# Binder design review: metallo-beta-lactamase domain-containing protein

The target is a metallo-beta-lactamase domain-containing protein from Pseudomonadota.

Target sequence: MLAYIPDDKIVYTGDILFNGGHPIVWAGPVDNWINACDLMLGWDVDVVVPGHGPITDKSGVRALKHYLEYVKAEARKRYDEGMTLEQAVDDISLKEFNSWTDAERIYVTVNNLYQEFSGDTSPPDSVKLFGLMARYEERQKMLHGGCGPNCGHSHH

Starting minibinder: QKEKSELSFSSPETRELIIRHIRKEIINSIEYAFRLFRNFQKQLKSKKISKRRKELIEKILRIFLAETIEEIIDYLSLLDYVKSQ

Co-folded model of the target and the binder:
């Protein structure tokens, strides 16, 4: 839900806008989020209060819109090629969005898109998705040179 | 090509990682609730705000807090389920 206060030129976005971090899109058509962005961009608004991250302006809304359009397009390609959810997430380049926090949330967003593309209206498997997000974080620690407790390295 | 993607939710190590990540999302929701409350209080202290506008802003705050509390409750229910396995 958006709460627009025209006299103050402010909008409160709730969980629609995650400023500086990857959104977590558990449910509903991604186009509803994109349409909400377009609605906010059409309003006379100076201040955007996000659901997560610091207060921003319409530039934060444009960034979210671009992210959602990008992820939807990349997920569609891979869905049409017959990739699984895990194969798709592993293959999608984060591009400039790699600088945002909580990149593992893309598993939830792409799962939601895959369900939308297939017409699957069942609730998401939250335990499985949290497992996938946690495993993603462990892989990121290894790629950035992090050592688990069992590596043979001395403390440095 | 058909390995690497299977998760075992019976593993104590995997269950611990899942629990930690659910807790991370709960903390994020709690931090949002505090930030939301603080920002609305700043709006409510404006000396130009009418009584009607103050009442509207308070209603919007209650609606957004209720939605955030529902999200936290859902995550807490999931956390309890995972811990009981």
């Amino acid at each position: 839900m958006l709460a627009y206060i025209p006299d103050d030129k402010i909008v409160y976005t709730g969980d629609i806008l995650f400023n500086g971090g990857h959104p977590i899109v558990w449910a509903g058509p991604v186009d509803n989020w994109i349409n909400a962005c377009d609605l906010m961009l059409g309003w006379d608004v100076d201040v955007v209060v996000p659901g997560h991250g610091p207060i921003t302006d319409k530039s934060g809304v444009r960034a979210l819109k671009h992210y959602l359009e990008y992820v939807k397009a990349e997920a569609r390609k891979r869905y049409d090629e017959g990739m699984t959810l895990e194969q798709a997430v592993d293959d999608i380049s984060l591009k400039e969005f790699n600088s945002w926090t909580d990149a593992e949330r893309i598993y939830v967003t792409v799962n939601n898109l895959y369900q939308e593309f297939s017409g699957d209206t069942s609730p998401p498997d939250s335990v499985k998705l949290f497992g996938l997000m946690a495993r993603y974080e462990e892989r990121q620690k290894m790629l950035h040179g992090g050592c688990g407790p069992n590596c043979g390295h001395s403390h440095h | 090509q058909k390995e690497k993607s299977e998760l075992s939710f019976s593993s104590p190590e995997t269950r611990e990682l899942i629990i930690r990540h659910i807790r991370k999302e709960i903390i994020n929701s709690i931090e949002y609730a505090f930030r939301l409350f603080r920002n609305f209080q700043k709006q409510l202290k404006s000396k130009k705000i009418s009584k009607r506008r103050k009442e509207l802003i308070e209603k919007i705050l209650r609606i957004f807090l209720a939605e955030t509390i529902e999200e936290i409750i859902d995550y807490l229910s999931l956390l309890d389920y995972v811990k009981s396995q």

Every structure and effect reported here comes from a computed prediction of the interface, not from measurement.

## Round 1

L7V sits in the binder's N-terminal loop, T14D in helix 1 and L56Y in helix 2; none of the old residues holds a steady target contact. The design ranks higher and becomes the reference, carrying all three edits forward. Asp14 forms a salt bridge with target Arg135, a plausible source of the gain, while Val7 stays free and Tyr56 only grazes target Tyr4.

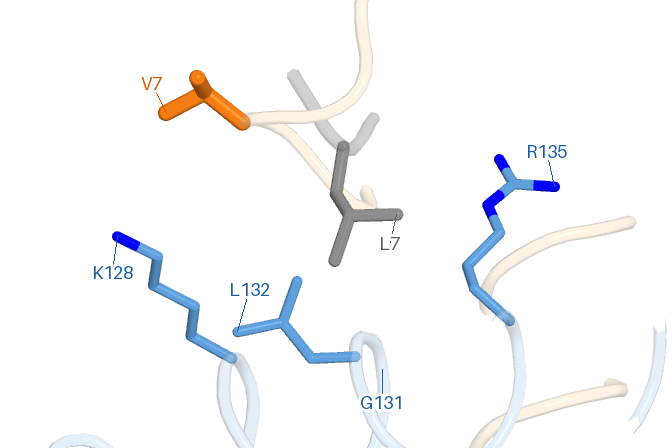
L7V near target Lys128, Gly131, Leu132 and Arg135, with the old side chain gray, the new one orange and target residues blue. Throughout, dashed lines are the polar contacts of just the one model drawn; a bond that most other predictions lack is treated as absent in the text.

## Round 2

F9Q replaces a loop ring lying on target Lys128, Gly131, Leu132 and Arg135. In helix 1, K24H replaces a lysine bridging target Asp102, Glu104 and Glu137, and N39W an asparagine against target Val49 and Ile55. Predicted affinity decreases sharply. Gln9 and His24 both disengage, which probably outweighs Trp39's new contacts with target Ile5 and Tyr12.

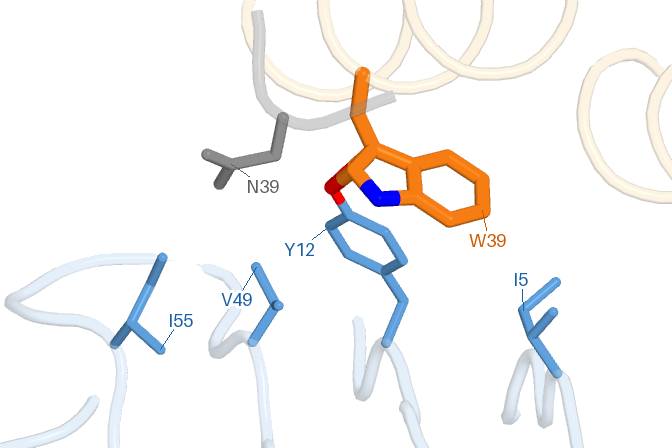
N39W with target Ile5, Tyr12, Val49 and Ile55.

## Round 3

F9Y and K24E revisit the loop ring and the bridging lysine, while L78E replaces a helix 2 leucine resting on target Ser126 and Phe130. The variant ranks far lower, and no reliable binding arrangement emerges. Contacts cannot be read, but Glu24 would face three target carboxylates and likely be repelled.

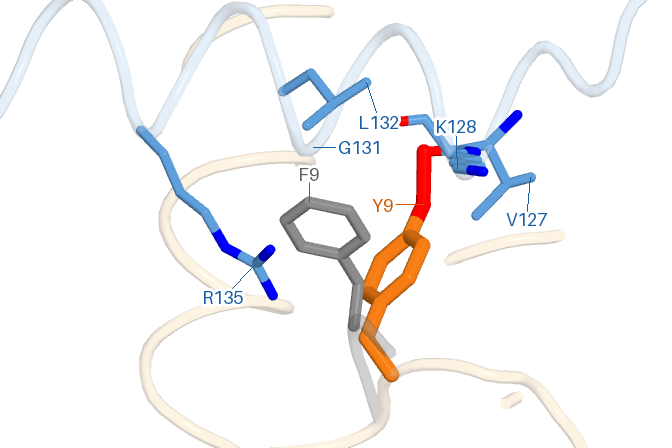
F9Y with target Val127, Lys128, Gly131, Leu132 and Arg135.

## Round 4

The edits are E25D, E31Y and Y75M. In helix 1, Glu25 pairs with target Arg105 and touches Phe130, close to the like-charged Glu104, while Glu31 brushes target His52. Helix 2's Tyr75 hydrogen-bonds to target Trp26 and packs against it and Phe130.

A large decrease in predicted affinity follows. Asp25 remains near target Glu104 but seems too short to reach Arg105. Neither Tyr31 nor Met75 holds a contact, so the lost aromatic packing at 75 may also matter.

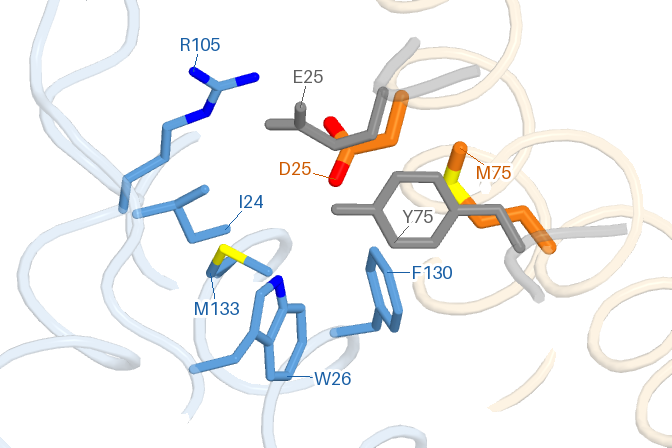
E25D and Y75M with target Ile24, Trp26, Arg105, Phe130 and Met133.

## Round 5

Y32F removes the hydroxyl from a helix 1 ring on target Gly14 and Gly51. In helix 2, R53V replaces salt bridges to target Asp7 and Asp8, and F64I a ring on target Met1, Ala3 and Tyr12. This design ranks well below the reference. Phe32 preserves its packing, but Val53 loses both bridges and Ile64 keeps only Met1, suggesting that helix 2 loses its grip.

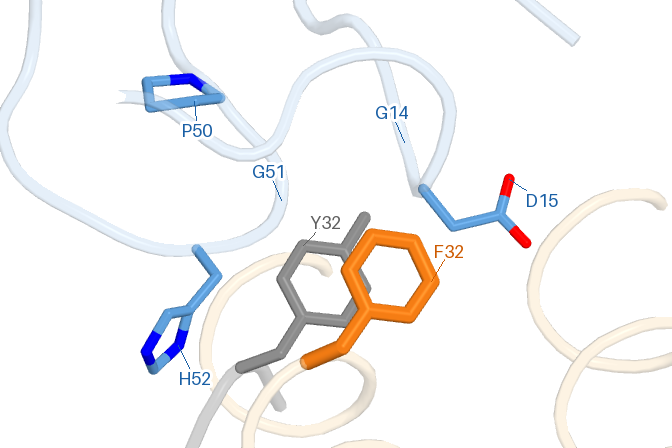
Y32F with target Gly14, Asp15, Pro50, Gly51 and His52.

## Round 6

D14P, L17N and I18Y alter helix 1, where Asp14 pairs with target Arg135, Leu17 leans on Glu138, and Ile18 covers Phe130 and Gly131. Predicted affinity decreases greatly. Pro14 loses the bridge, Asn17 scarcely reaches the target, and Tyr18 trades Phe130 for Val127. The binder helix probably sits less snugly on the target helix.

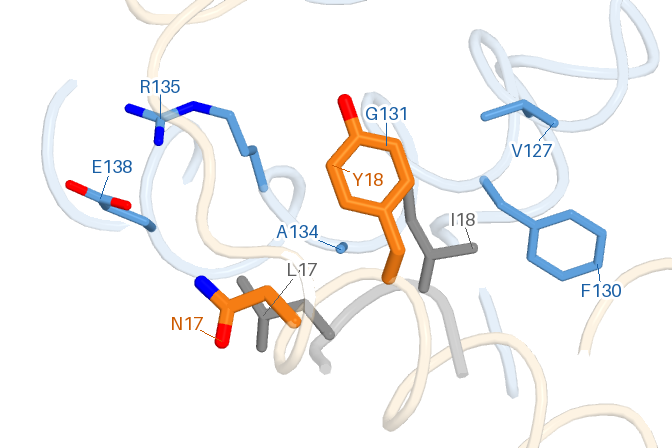
I18Y and L17N with target Val127, Phe130, Gly131, Ala134, Arg135 and Glu138.

## Round 7

R20V, K24I and E25W remove three helix 1 charges: Arg20 near target Lys141, Lys24 at the acidic cluster, and Glu25 at target Arg105. The result ranks much lower, with no dependable placement of the binder. Losing the salt bridges at 24 and 25 plausibly outweighs any relief from like-charge repulsion.

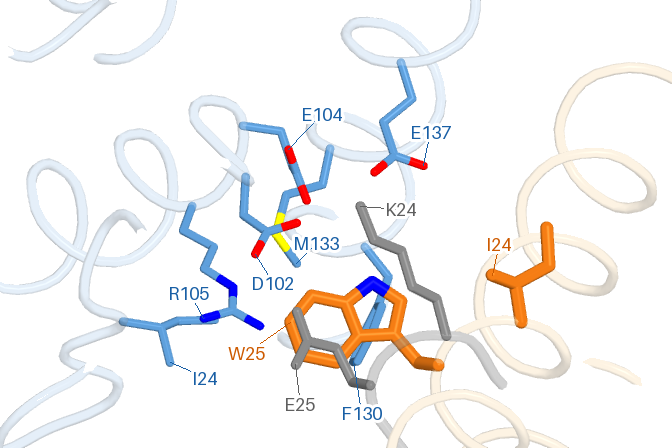
E25W and K24I with target Ile24, Asp102, Glu104, Arg105, Phe130, Met133 and Glu137.

## Round 8

F9D and E25Q change the loop ring and target Arg105's partner. H21I replaces a helix 1 histidine that hydrogen-bonds to target Glu104 and Glu137 while packing against Phe130 and Met133. Predicted affinity decreases steeply. Asp9 disengages, and Gln25 keeps a hydrogen bond to Arg105 without the charge pairing. Ile21 touches target Phe130 and Ala134 but cannot bond to the glutamates, a likely cost.

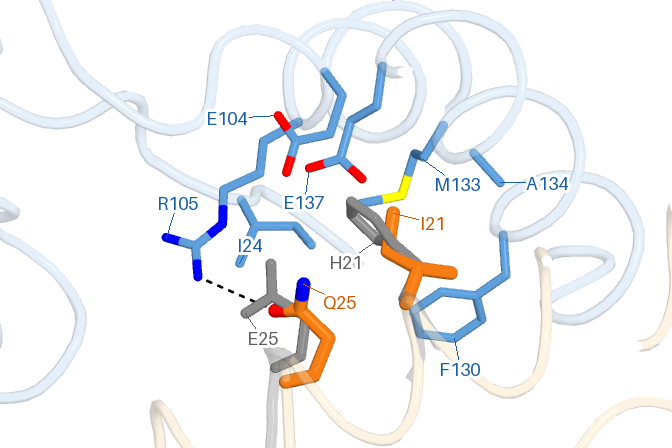
H21I and E25Q with target Ile24, Glu104, Arg105, Phe130, Met133, Ala134 and Glu137.

## Round 9

I18N, Y32T and I60F replace residues resting, respectively, on target Phe130 and Gly131, on Gly14 and Gly51, and on Ala3. The combination ranks far lower. Asn18 bonds to the target Val127 backbone but leaves Gly131, and Thr32 keeps only Gly51. Phe60 gains target Met1 and Tyr12 just as binder Phe64 loses them, so the larger ring may simply displace its neighbor.

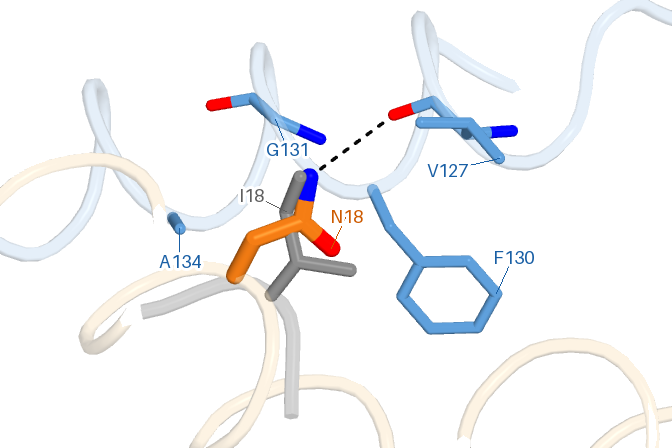
I18N with target Val127, Phe130, Gly131 and Ala134.

## Round 10

K24R, E25Y and R53N alter the salt bridges to the target's acidic cluster, Arg105, and Asp7 and Asp8, respectively. Predicted affinity decreases, though not steeply. Arg24 retains Glu104 and Glu137 but misses Asp102. Tyr25 hydrogen-bonds to target Glu104 and Arg105 and packs against Ile24 and Phe130, while Asn53 bonds to Asp7. These partial substitutes may cushion the loss.

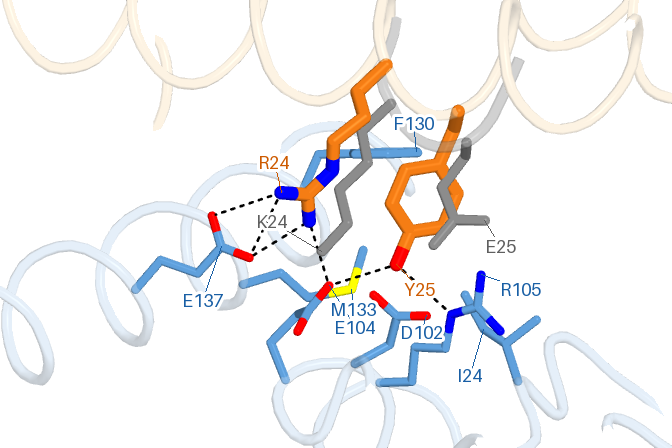
E25Y and K24R with target Ile24, Asp102, Glu104, Arg105, Phe130, Met133 and Glu137.

## Round 11

E6N changes a free loop residue, E25K reverses the charge facing target Arg105, and E67H replaces a helix 2 glutamate grazing target Met1. The design ranks much lower. Asn6 stays free, His67 bonds to target Asp15, and Lys25 bridges target Asp102 and Glu104. However, Lys25 also sits near Arg105, and binder His21 loses its bond to Glu104, suggesting repulsion and competition.

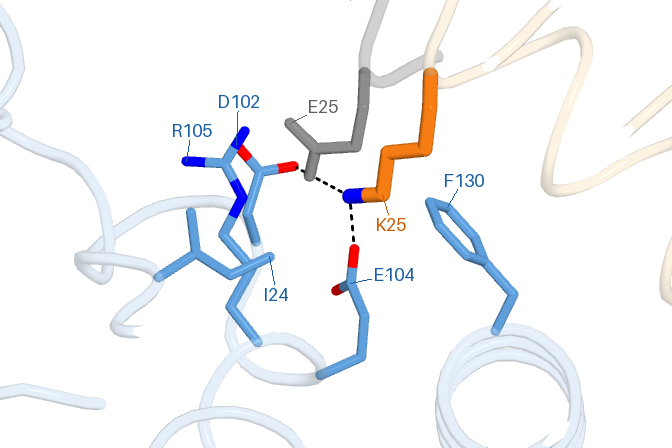
E25K with target Ile24, Asp102, Glu104, Arg105 and Phe130.

## Round 12

I22L and L78E replace residues from opposite binder helices that both touch target Phe130, and E71D shortens an acid near target Asp15. Predicted affinity decreases substantially. Leu22 and Glu78 still touch Phe130, Glu78 bonds to target Ser126, and Asp71 stays near Asp15. Binder His21 and Tyr75 each lose a hydrogen bond, so a charge beside Phe130 may unsettle this patch.

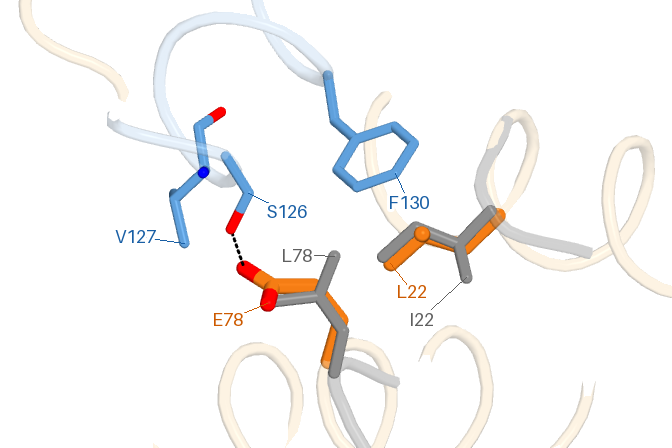
L78E and I22L with target Ser126, Val127 and Phe130.

## Round 13

E25R and R53E reverse the charges paired with target Arg105 and with Asp7 and Asp8; Y32R replaces the ring on target Gly14 and Gly51. The variant falls far below the reference in rank. Arg32 packs against target Gly51 and His52. Arg25 bridges target Asp102 and Glu104 but approaches Arg105, and Glu53 faces both aspartates, making repulsion at two sites a likely cause.

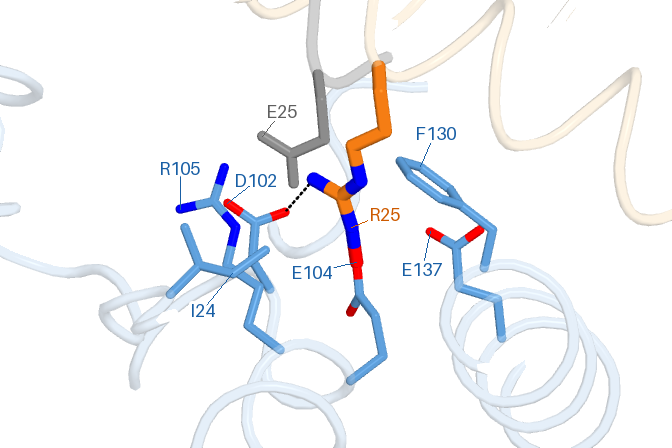
E25R with target Ile24, Asp102, Glu104, Arg105, Phe130 and Glu137.

## Round 14

F9Y adds a hydroxyl to the loop ring, L17Y enlarges the residue on target Glu138, and L78G removes the side chain on target Ser126 and Phe130. Predicted affinity decreases sharply, and the binder's position becomes uncertain. No contacts explain this, although glycine could both sacrifice packing and destabilize helix 2.

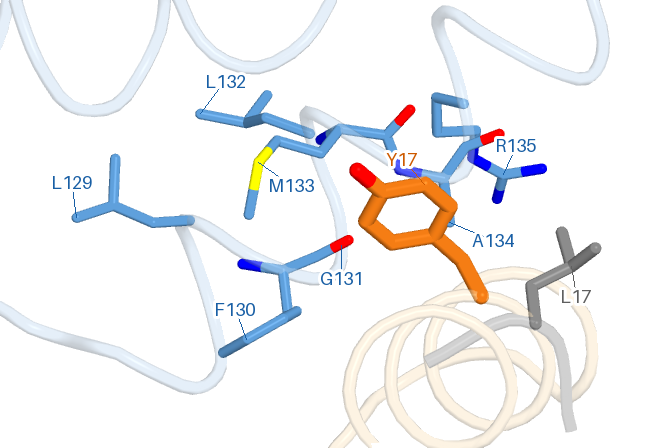
L17Y, laid onto the reference's pose, with target Leu129 through Arg135.

## Round 15

F9Y and L17Y return at the ring on target Leu132 and the leucine on Glu138, now with I22V, which trims a residue on target Phe130. This set ranks far lower. Tyr9 shifts to target Val127 and Lys128, Tyr17 adds Ala134, and Val22 retains Phe130. Binder His21 loses its Glu104 bond and Phe130 packing, suggesting that these modest changes together unseat helix 1.

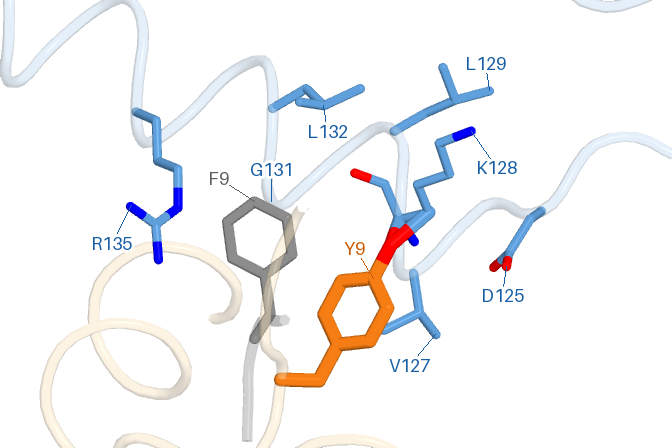
F9Y with target Asp125, Val127, Lys128, Leu129, Gly131, Leu132 and Arg135.

## Round 16

K4P changes a free loop residue, while E31F and E67T replace glutamates that brush target His52 and Met1. Predicted affinity increases, and all three edits enter the reference. Pro4 stays free; Phe31 and Thr67 only skim target His155 and Asp15, explaining little. The benefit may be indirect: binder Tyr32 now hydrogen-bonds to target Arg105, binder Asn39 bonds to the Gly53 backbone, and binder Glu71 no longer crowds Asp15.

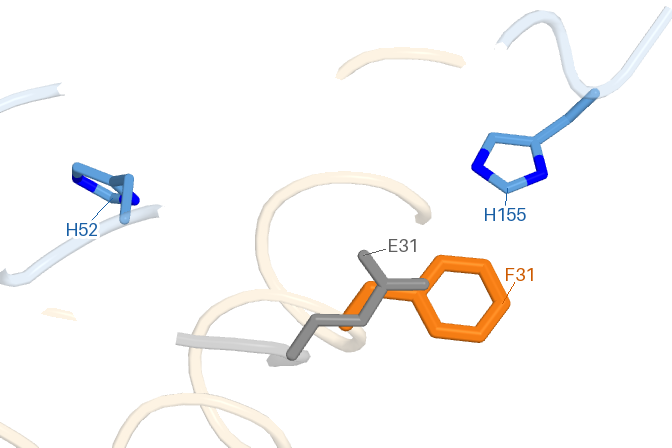
E31F with target His52 and His155.

## What the target wants

The best design carries L7V, T14D, L56Y, K4P, E31F and E67T, and ranks far higher than the start, with a confidently predicted interface.

Final sequence: QKEPSEVSFSSPEDRELIIRHIRKEIINSIFYAFRLFRNFQKQLKSKKISKRRKEYIEKILRIFLATTIEEIIDYLSLLDYVKSQ

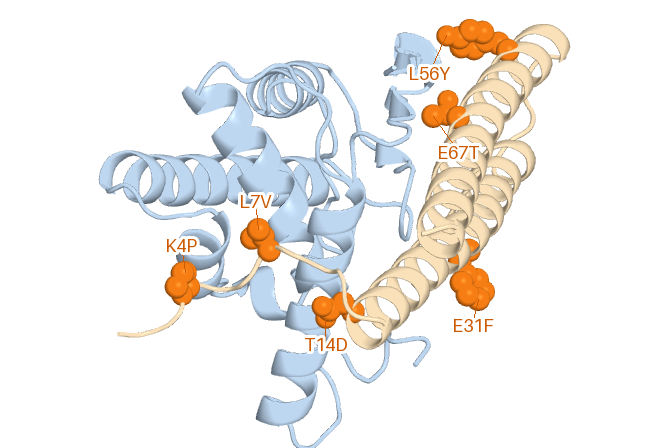
The final complex, with the target pale blue, the binder pale orange and side chains that differ from the start as orange spheres.

Because edits come in threes, individual preferences remain inferences. The predictions favor hydrophobic cover for the target helix around Phe130, from binder Phe9, Leu17, Ile18, Ile22 and Leu78, with Tyr75 bonding to target Trp26. On the target's strands, they favor nonpolar packing by binder Phe40, Ile57, Ile60 and Phe64.

They also favor matched polar partners: binder Lys24 for target Asp102, Glu104 and Glu137; binder His21 for those two glutamates; binder Glu25 and Tyr32 for Arg105; binder Asp14 for Arg135; and binder Arg53 for Asp7 and Asp8.

They disfavor charge reversals at binder positions 24, 25 and 53, polar replacements at 9 and 18, and glutamate or glycine at 78, even when new bonds appear. Both predicted gains come from editing positions with little or no target contact while leaving the established contacts' residues in place.